An exposed β-strand poses a double problem for a binder. Its backbone offers hydrogen bonds that require a closely aligned partner, while its side chains mix oily, aromatic and charged groups that each need suitable neighbours. The site studied here, on a gammaproteobacterial replication-relaxation family protein, combined such strands with adjoining helices and loops.

Target sequence: MTLEQYNVSHAKRQARNAEKTRLTLRWLREELCSTAELVARRLGIAAVQPVYRFLDSLVAKGLLVRAKYPVDGRQVSVWGLTPHGVAFSLGSPQNSEKIVR

Starting 64-residue minibinder: QISSKDIVMFLLDGIYYIRHRRIGKMYAIPESNKNGDAVEVAPEDHPEAARLAEELFREKAARQ

Modelled complex:
């Protein structure tokens, strides 16, 4: 793999991740909270485990909060927006990309 | 399976609340202990949070 091929591949992965983040944050702003299964369905991702990890990566960035609570004797996890996540979802990350230099 | 229509989560005065309308329960997580287990709380002990939860459910239903 050449350096150029690596750089293109890396940029594509980052673009996909940024789009997933934008869609997920907008979705959570509209729905107020969600399970990983519902996010997976809305993103068109068949497996829930990668979505669980993706949501927790957003928690680590301070954009989401995860809560676990019992429903009918089983633990359920839901994610919701933090105030930072709300601001991020309403801001335009595209504006910061226009300023390169 | 849980429907997102039955749940709201919000921050009020440093506490994250979850209100689950199907089972009728409410939970709280202090912001200092977020991302952990929620503790069940009585809605009558948290009337402002209970009122906000109902307002959020109405707003959610209006978007549907």
């Amino acid at each position: 793999m050449t350096l150029e091929q690596y750089n293109v591949s890396h940029a594509k992965r980052q673009a996909r991740n940024a789009e997933k983040t934008r869609l997920t944050l907008r979705w959570l702003r509209e729905e107020l909270c969600s399970t990983a299964e519902l996010v997976a369905r809305r993103l068109g991702i068949a497996a829930v485990q990668p979505v669980y990890r993706f949501l927790d990566s957003l928690v680590a960035k301070g954009l989401l909060v995860r809560a676990k609570y019992p429903v009918d004797g089983r633990q359920v996890s839901v994610w919701g927006l933090t105030p930072h996540g709300v601001a991020f979802s309403l801001g335009s990350p595209q504006n910061s990309e226009k300023i390169v230099r | 399976q849980i429907s997102s229509k039955d749940i709201v989560m919000f921050l009020l005065d440093g506490i994250y609340y979850i209100r689950h309308r199907r089972i009728g329960k409410m939970y709280a997580i202090p912001e200092s202990n977020k991302n952990g287990d929620a503790v069940e709380v009585a809605p009558e002990d948290h009337p402002e949070a209970a009122r906000l939860a109902e307002e959020l459910f109405r707003e959610k239903a209006a978007r549907q």

All structures were computed, and every verdict on binding was a prediction from a modelled interface, not a measurement. Each candidate was built on the current lead, initially the starting design, and compared with it.

The first candidate carried V8->L + K34->R. Binder V8 had grazed target L32 and C33, and binder K34 had rested against target V65. The pair was predicted to be neutral and was not kept. L8 settled against L32 and R34 stayed on V65, so these conservative swaps largely preserved the local chemistry.

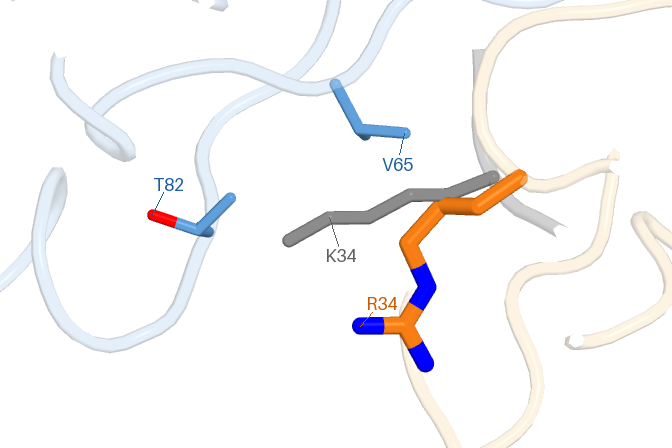
K34->R near target V65 and T82, with the old side chain gray, the new one orange and target residues blue. In every panel, a dashed line is a polar contact in that particular model; the discussion ignores those that don't recur across predictions.

R63->P removed a binder helix residue that lay against target E30 and hydrogen-bonded to its backbone. The prediction was essentially unchanged. Proline made no lasting target contact, suggesting that this bond near the binder's end contributed little.

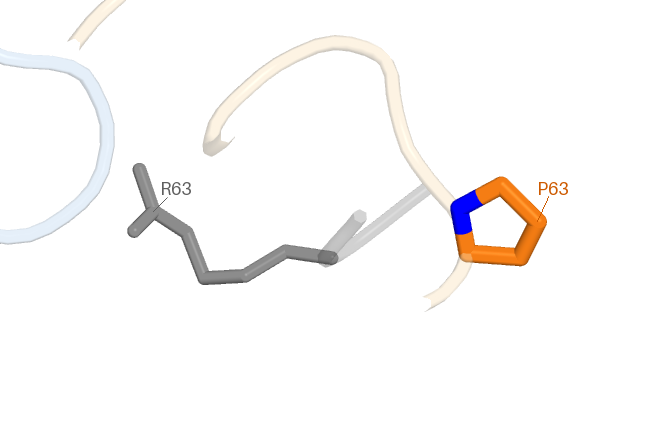
R63->P, with the old binder overlaid on the new pose and no target residue near enough to draw.

Q64->I altered the binder's last residue, which had only brushed target E31. The candidate came out level with the current lead in the prediction. Isoleucine found no steady partner, as might be expected at the fringe of an interface.

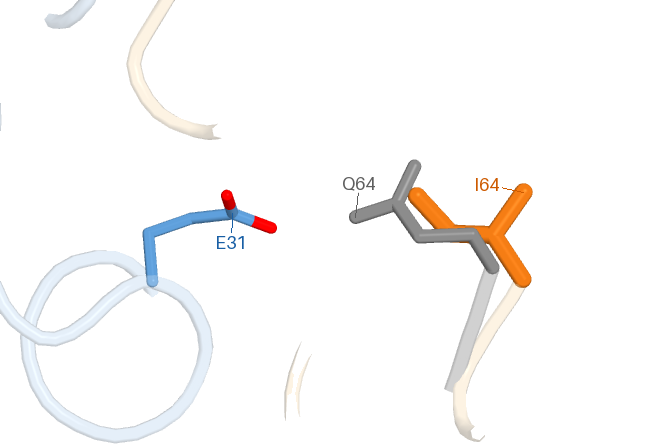
Q64->I beside target E31.

In the binder's third strand, Y27->E replaced a ring that covered target Y69 and P70 and hydrogen-bonded to the P70 backbone. This swap was predicted to be deleterious. The complex could not be modelled with confidence, so the new contacts were unknown, but a carboxylate was plausibly a poor substitute for an aromatic face against those rings.

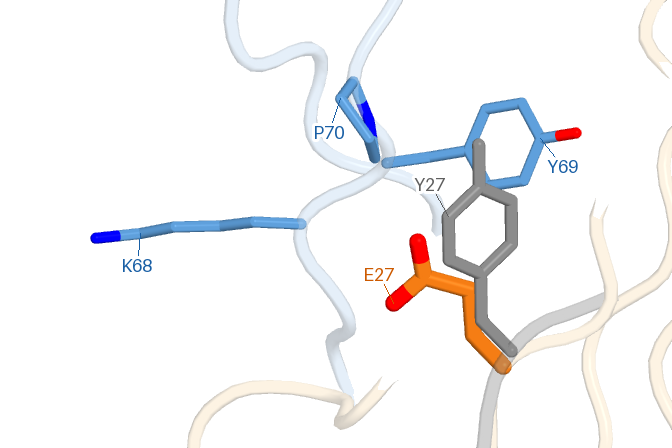
Y27->E with target K68, Y69 and P70.

I23->S shortened a binder loop residue that touched target V71. Neither gain nor loss was predicted. Serine did not hold on to the target, implying that this hydrophobic contact was dispensable on its own.

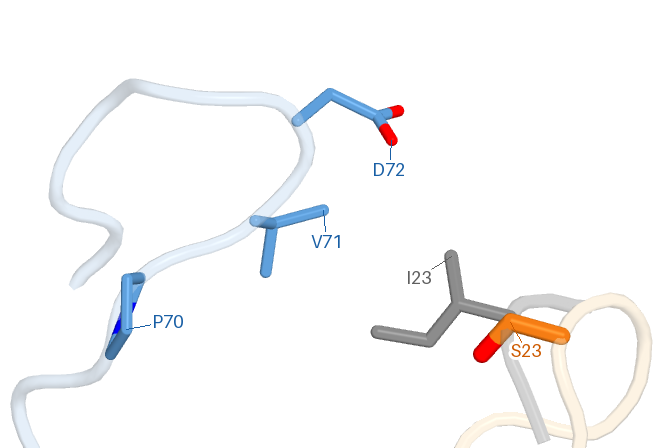
I23->S near target P70, V71 and D72.

The next candidate carried A38->E, where the binder's alanine had formed a main-chain hydrogen bond with target K68. It came out behind in the prediction. Glutamate lay against target A67 and K68 and bonded to the K68 backbone, but binder Y27, N35 and G36 lost hydrogen bonds to target P70, R66 and K68, respectively. Although contacts appeared elsewhere, the larger side chain probably disturbed the pairing of the strands.

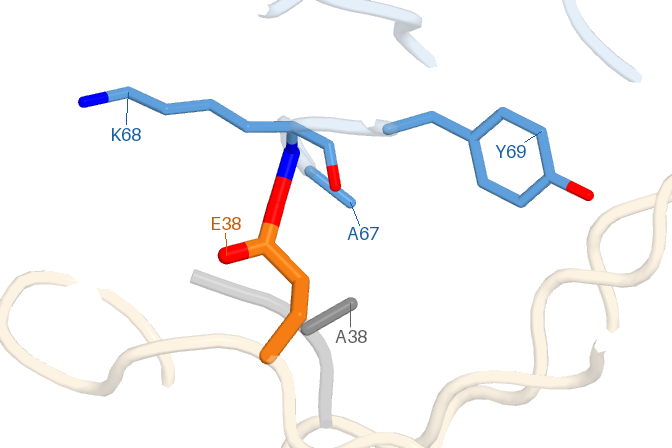
A38->E alongside target A67, K68 and Y69.

S4->T + L11->M changed a binder loop serine hydrogen-bonded to target E31 and a strand leucine resting on target P83. Together they were predicted to be neutral. T4 exchanged the hydrogen bond for contact with target C33 and S34, while M11 still covered P83. Gains and losses may have roughly cancelled.

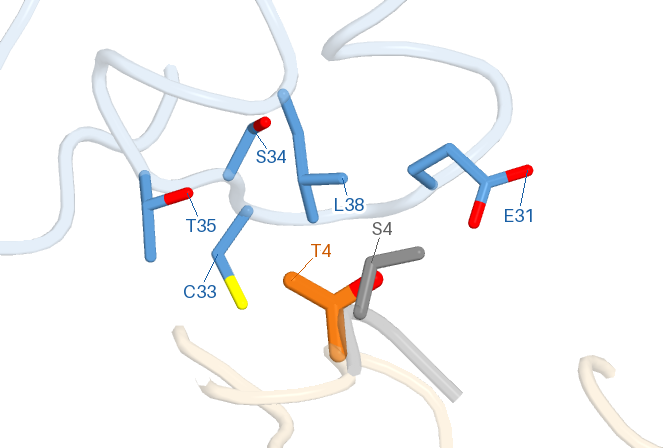
S4->T among target E31, C33, S34, T35 and L38.

D37->F replaced the aspartate in the binder's fourth strand that formed a salt bridge with target K68. The predicted standing did not move. Phenylalanine lay against target K68 and Q75, and this nonpolar contact may have compensated for the ion pair. The starting design was still the current lead.

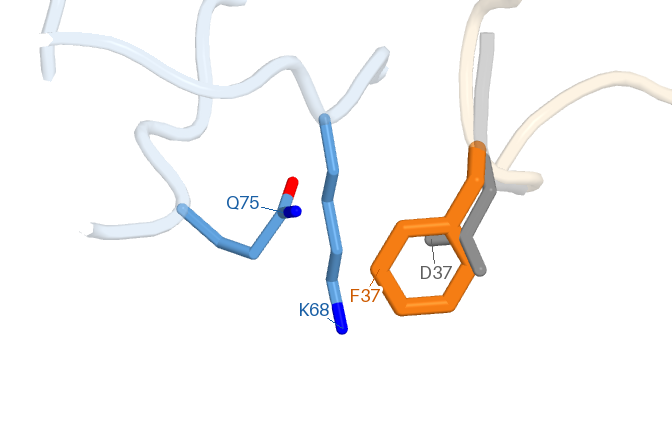
D37->F next to target K68 and Q75.

Back in the binder's third strand, I29->M altered a residue seated on target A67. The result was a large predicted gain, and this candidate became the current lead. Methionine touched the same alanine, and binder N35 even lost a hydrogen bond to target R66, so the contacts did not explain the gain. Possibly an unbranched, flexible chain fitted over the small alanine better than β-branched isoleucine had.

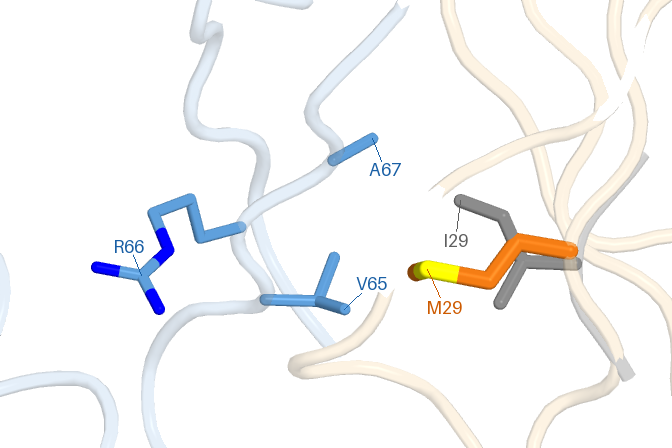
I29->M facing target V65, R66 and A67.

H20->D + N35->E followed. Binder H20, in the second strand, had leaned on target Y69, while binder N35 by now only skimmed target R66. The pair came out ahead in the prediction and was carried forward. D20 added a hydrogen bond to Y69, and E35 formed a salt bridge with R66 despite approaching the negative charge of target D56. Binder K34 also gained a main-chain bond to R66. Either new polar pairing could have helped, since neither swap was tested alone.

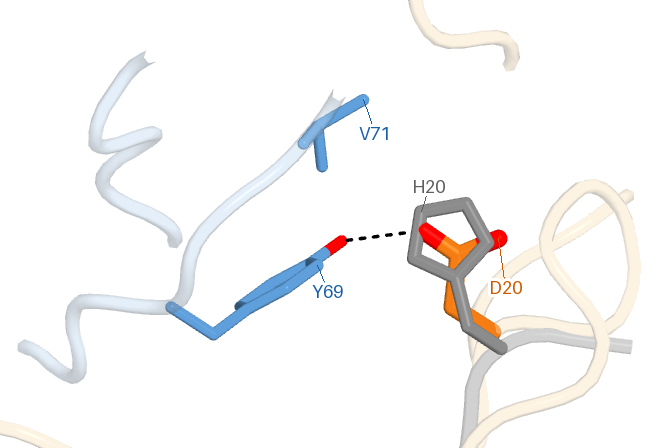
H20->D with target Y69 and V71.

I7->V + Y27->F trimmed binder I7, which touched target C33, and removed the hydroxyl from binder Y27, which lay over target Y69 and P70 and bonded to the P70 backbone. This combination was predicted to be beneficial and became the current lead. V7 retained C33, and F27 covered both rings without the hydrogen bond. Credit could not be divided, but the ring appeared to matter more than its hydroxyl.

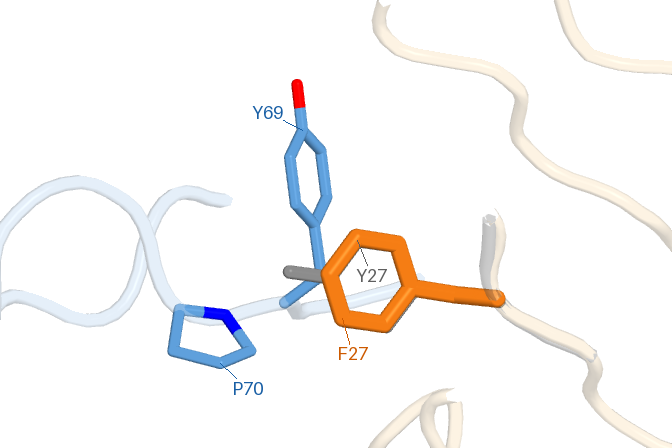
Y27->F against target Y69 and P70.

Near the binder's amino terminus, I2->Q replaced a side chain resting on target T35 and V76. The swap was neutral in the prediction. Glutamine only grazed target T35, L38 and V76, and binder R22 lost its salt bridge to target D72, which suggested that neither interaction was essential.

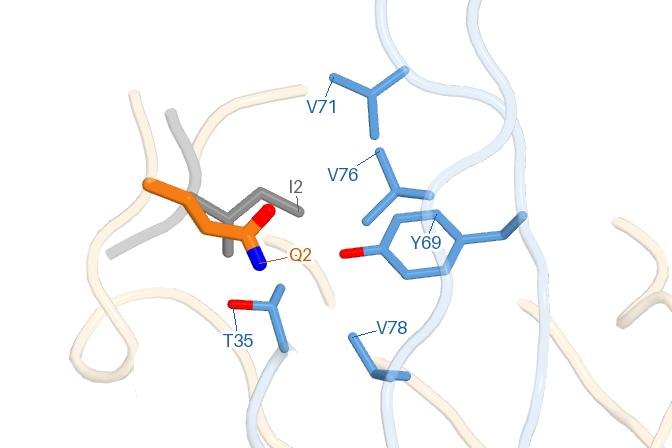
I2->Q among target T35, Y69, V71, V76 and V78.

K34->R was then tried alone, with the binder's lysine now joined to target R66 through the main chain. No real change was predicted. Arginine kept both the positive charge and that bond, which required no particular side-chain atom.

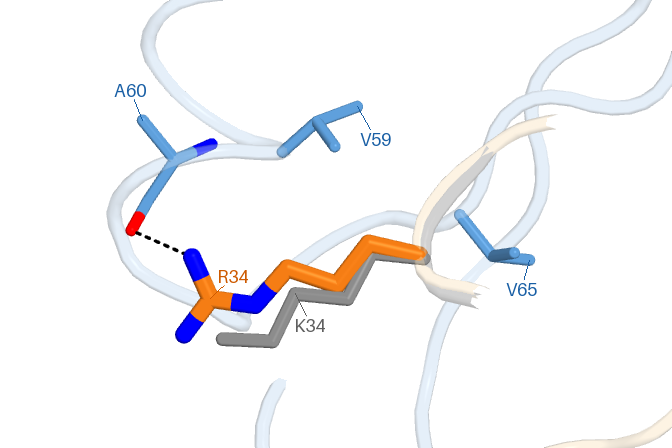
K34->R near target V59, A60 and V65.

I2->H returned to the binder isoleucine that lay on target T35 and V76. This candidate finished about even with the current lead in the prediction. Histidine made only glancing contact with target L38 and Y69, and the bridge from binder R22 to target D72 again disappeared. The terminus seemed tolerant of polar side chains.

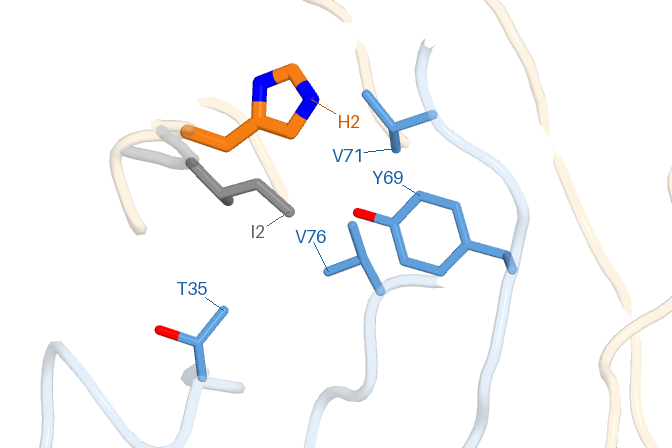
I2->H with target T35, Y69, V71 and V76.

V8->R + F27->Y changed the binder's first-strand valine, now in contact with target L32, and the phenylalanine on target Y69 and P70. A large predicted loss followed. R8 still reached L32 and Y27 regained its bond to the P70 backbone, but binder K60 and R63 lost interactions with target E31 and E30, and binder I23 left Y69. Since earlier leads had accommodated tyrosine, a long, charged residue beside a leucine was the likelier cause, though it was not isolated.

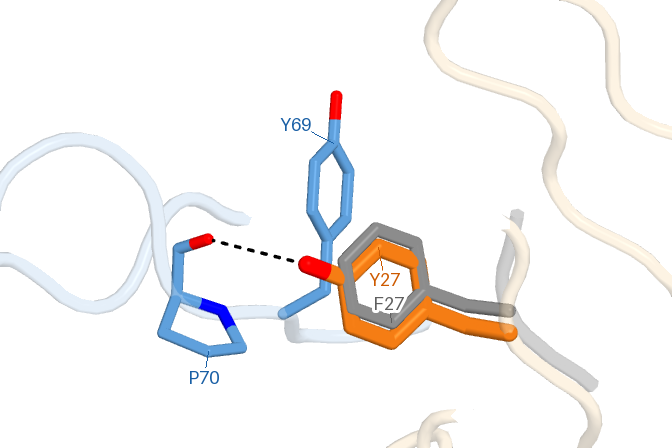
F27->Y over target Y69 and P70.

V8->Y + M29->Q replaced the binder residues touching target L32 and A67, respectively. The candidate came out far behind in the prediction. Both contacts persisted and Q29 bonded to the target R66 backbone, yet binder G36 lost its main-chain bond to R66, and binder R22 and R63 let go of target D72 and E30. Excess bulk at binder position 8, polarity at position 29, or both may have been responsible.

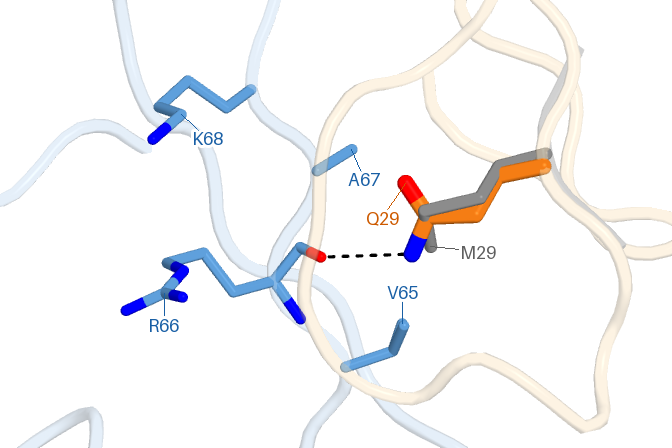
M29->Q along target V65, R66, A67 and K68.

D20->G removed the binder side chain that touched and hydrogen-bonded to target Y69. The swap was predicted to be strongly deleterious. Glycine made no stable target contact, binder I23 left target Y69 and V71, and binder I2 left target T35. Histidine had served here earlier, so the loss probably reflected the absence of any side chain, perhaps compounded by glycine loosening the strand.

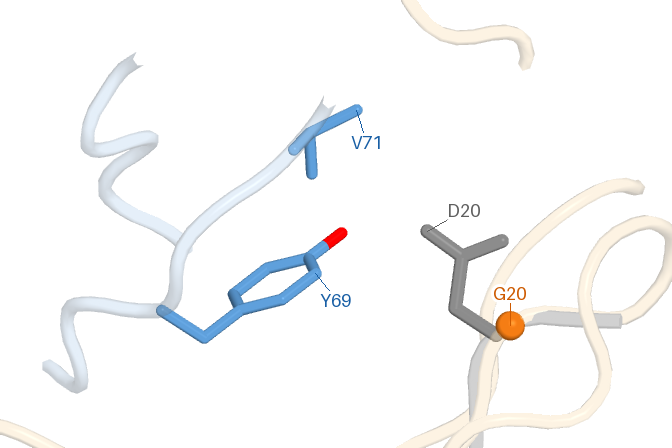
D20->G beside target Y69 and V71.

The best design overall carried I7->V + H20->D + Y27->F + I29->M + N35->E. It came out far ahead of the start in the prediction, with a confidently modelled interface.

Final sequence: QISSKDVVMFLLDGIYYIRDRRIGKMFAMPESNKEGDAVEVAPEDHPEAARLAEELFREKAARQ

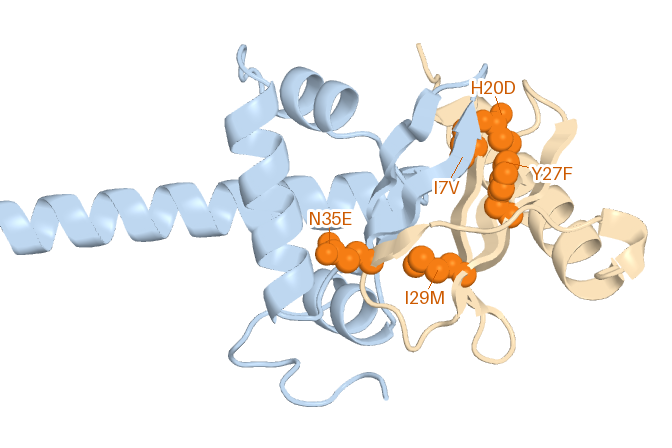
The final complex, with the target pale blue, the binder pale orange and side chains that differ from the start as orange spheres.

Taken together, the predictions favored a binder that paired its main chain, through positions 34, 36 and 38, with target R66 and K68, and kept a small residue at 38. Around that pairing they favored methionine at binder 29 over target A67, an aromatic ring at 27 against target Y69 and P70, and a side chain at 20 able to touch and preferably hydrogen-bond to Y69. Glutamate at binder 35, opposite target R66, and modest aliphatic residues at 7 and 8, facing target C33 and L32, also fitted, although the evidence came from paired swaps. Binder positions 2, 23, 37, 63 and 64 tolerated changes in chemistry. The predictions argued against glutamate at 27 or 38 and glycine at 20 and, less certainly, against arginine or tyrosine at 8 and glutamine at 29.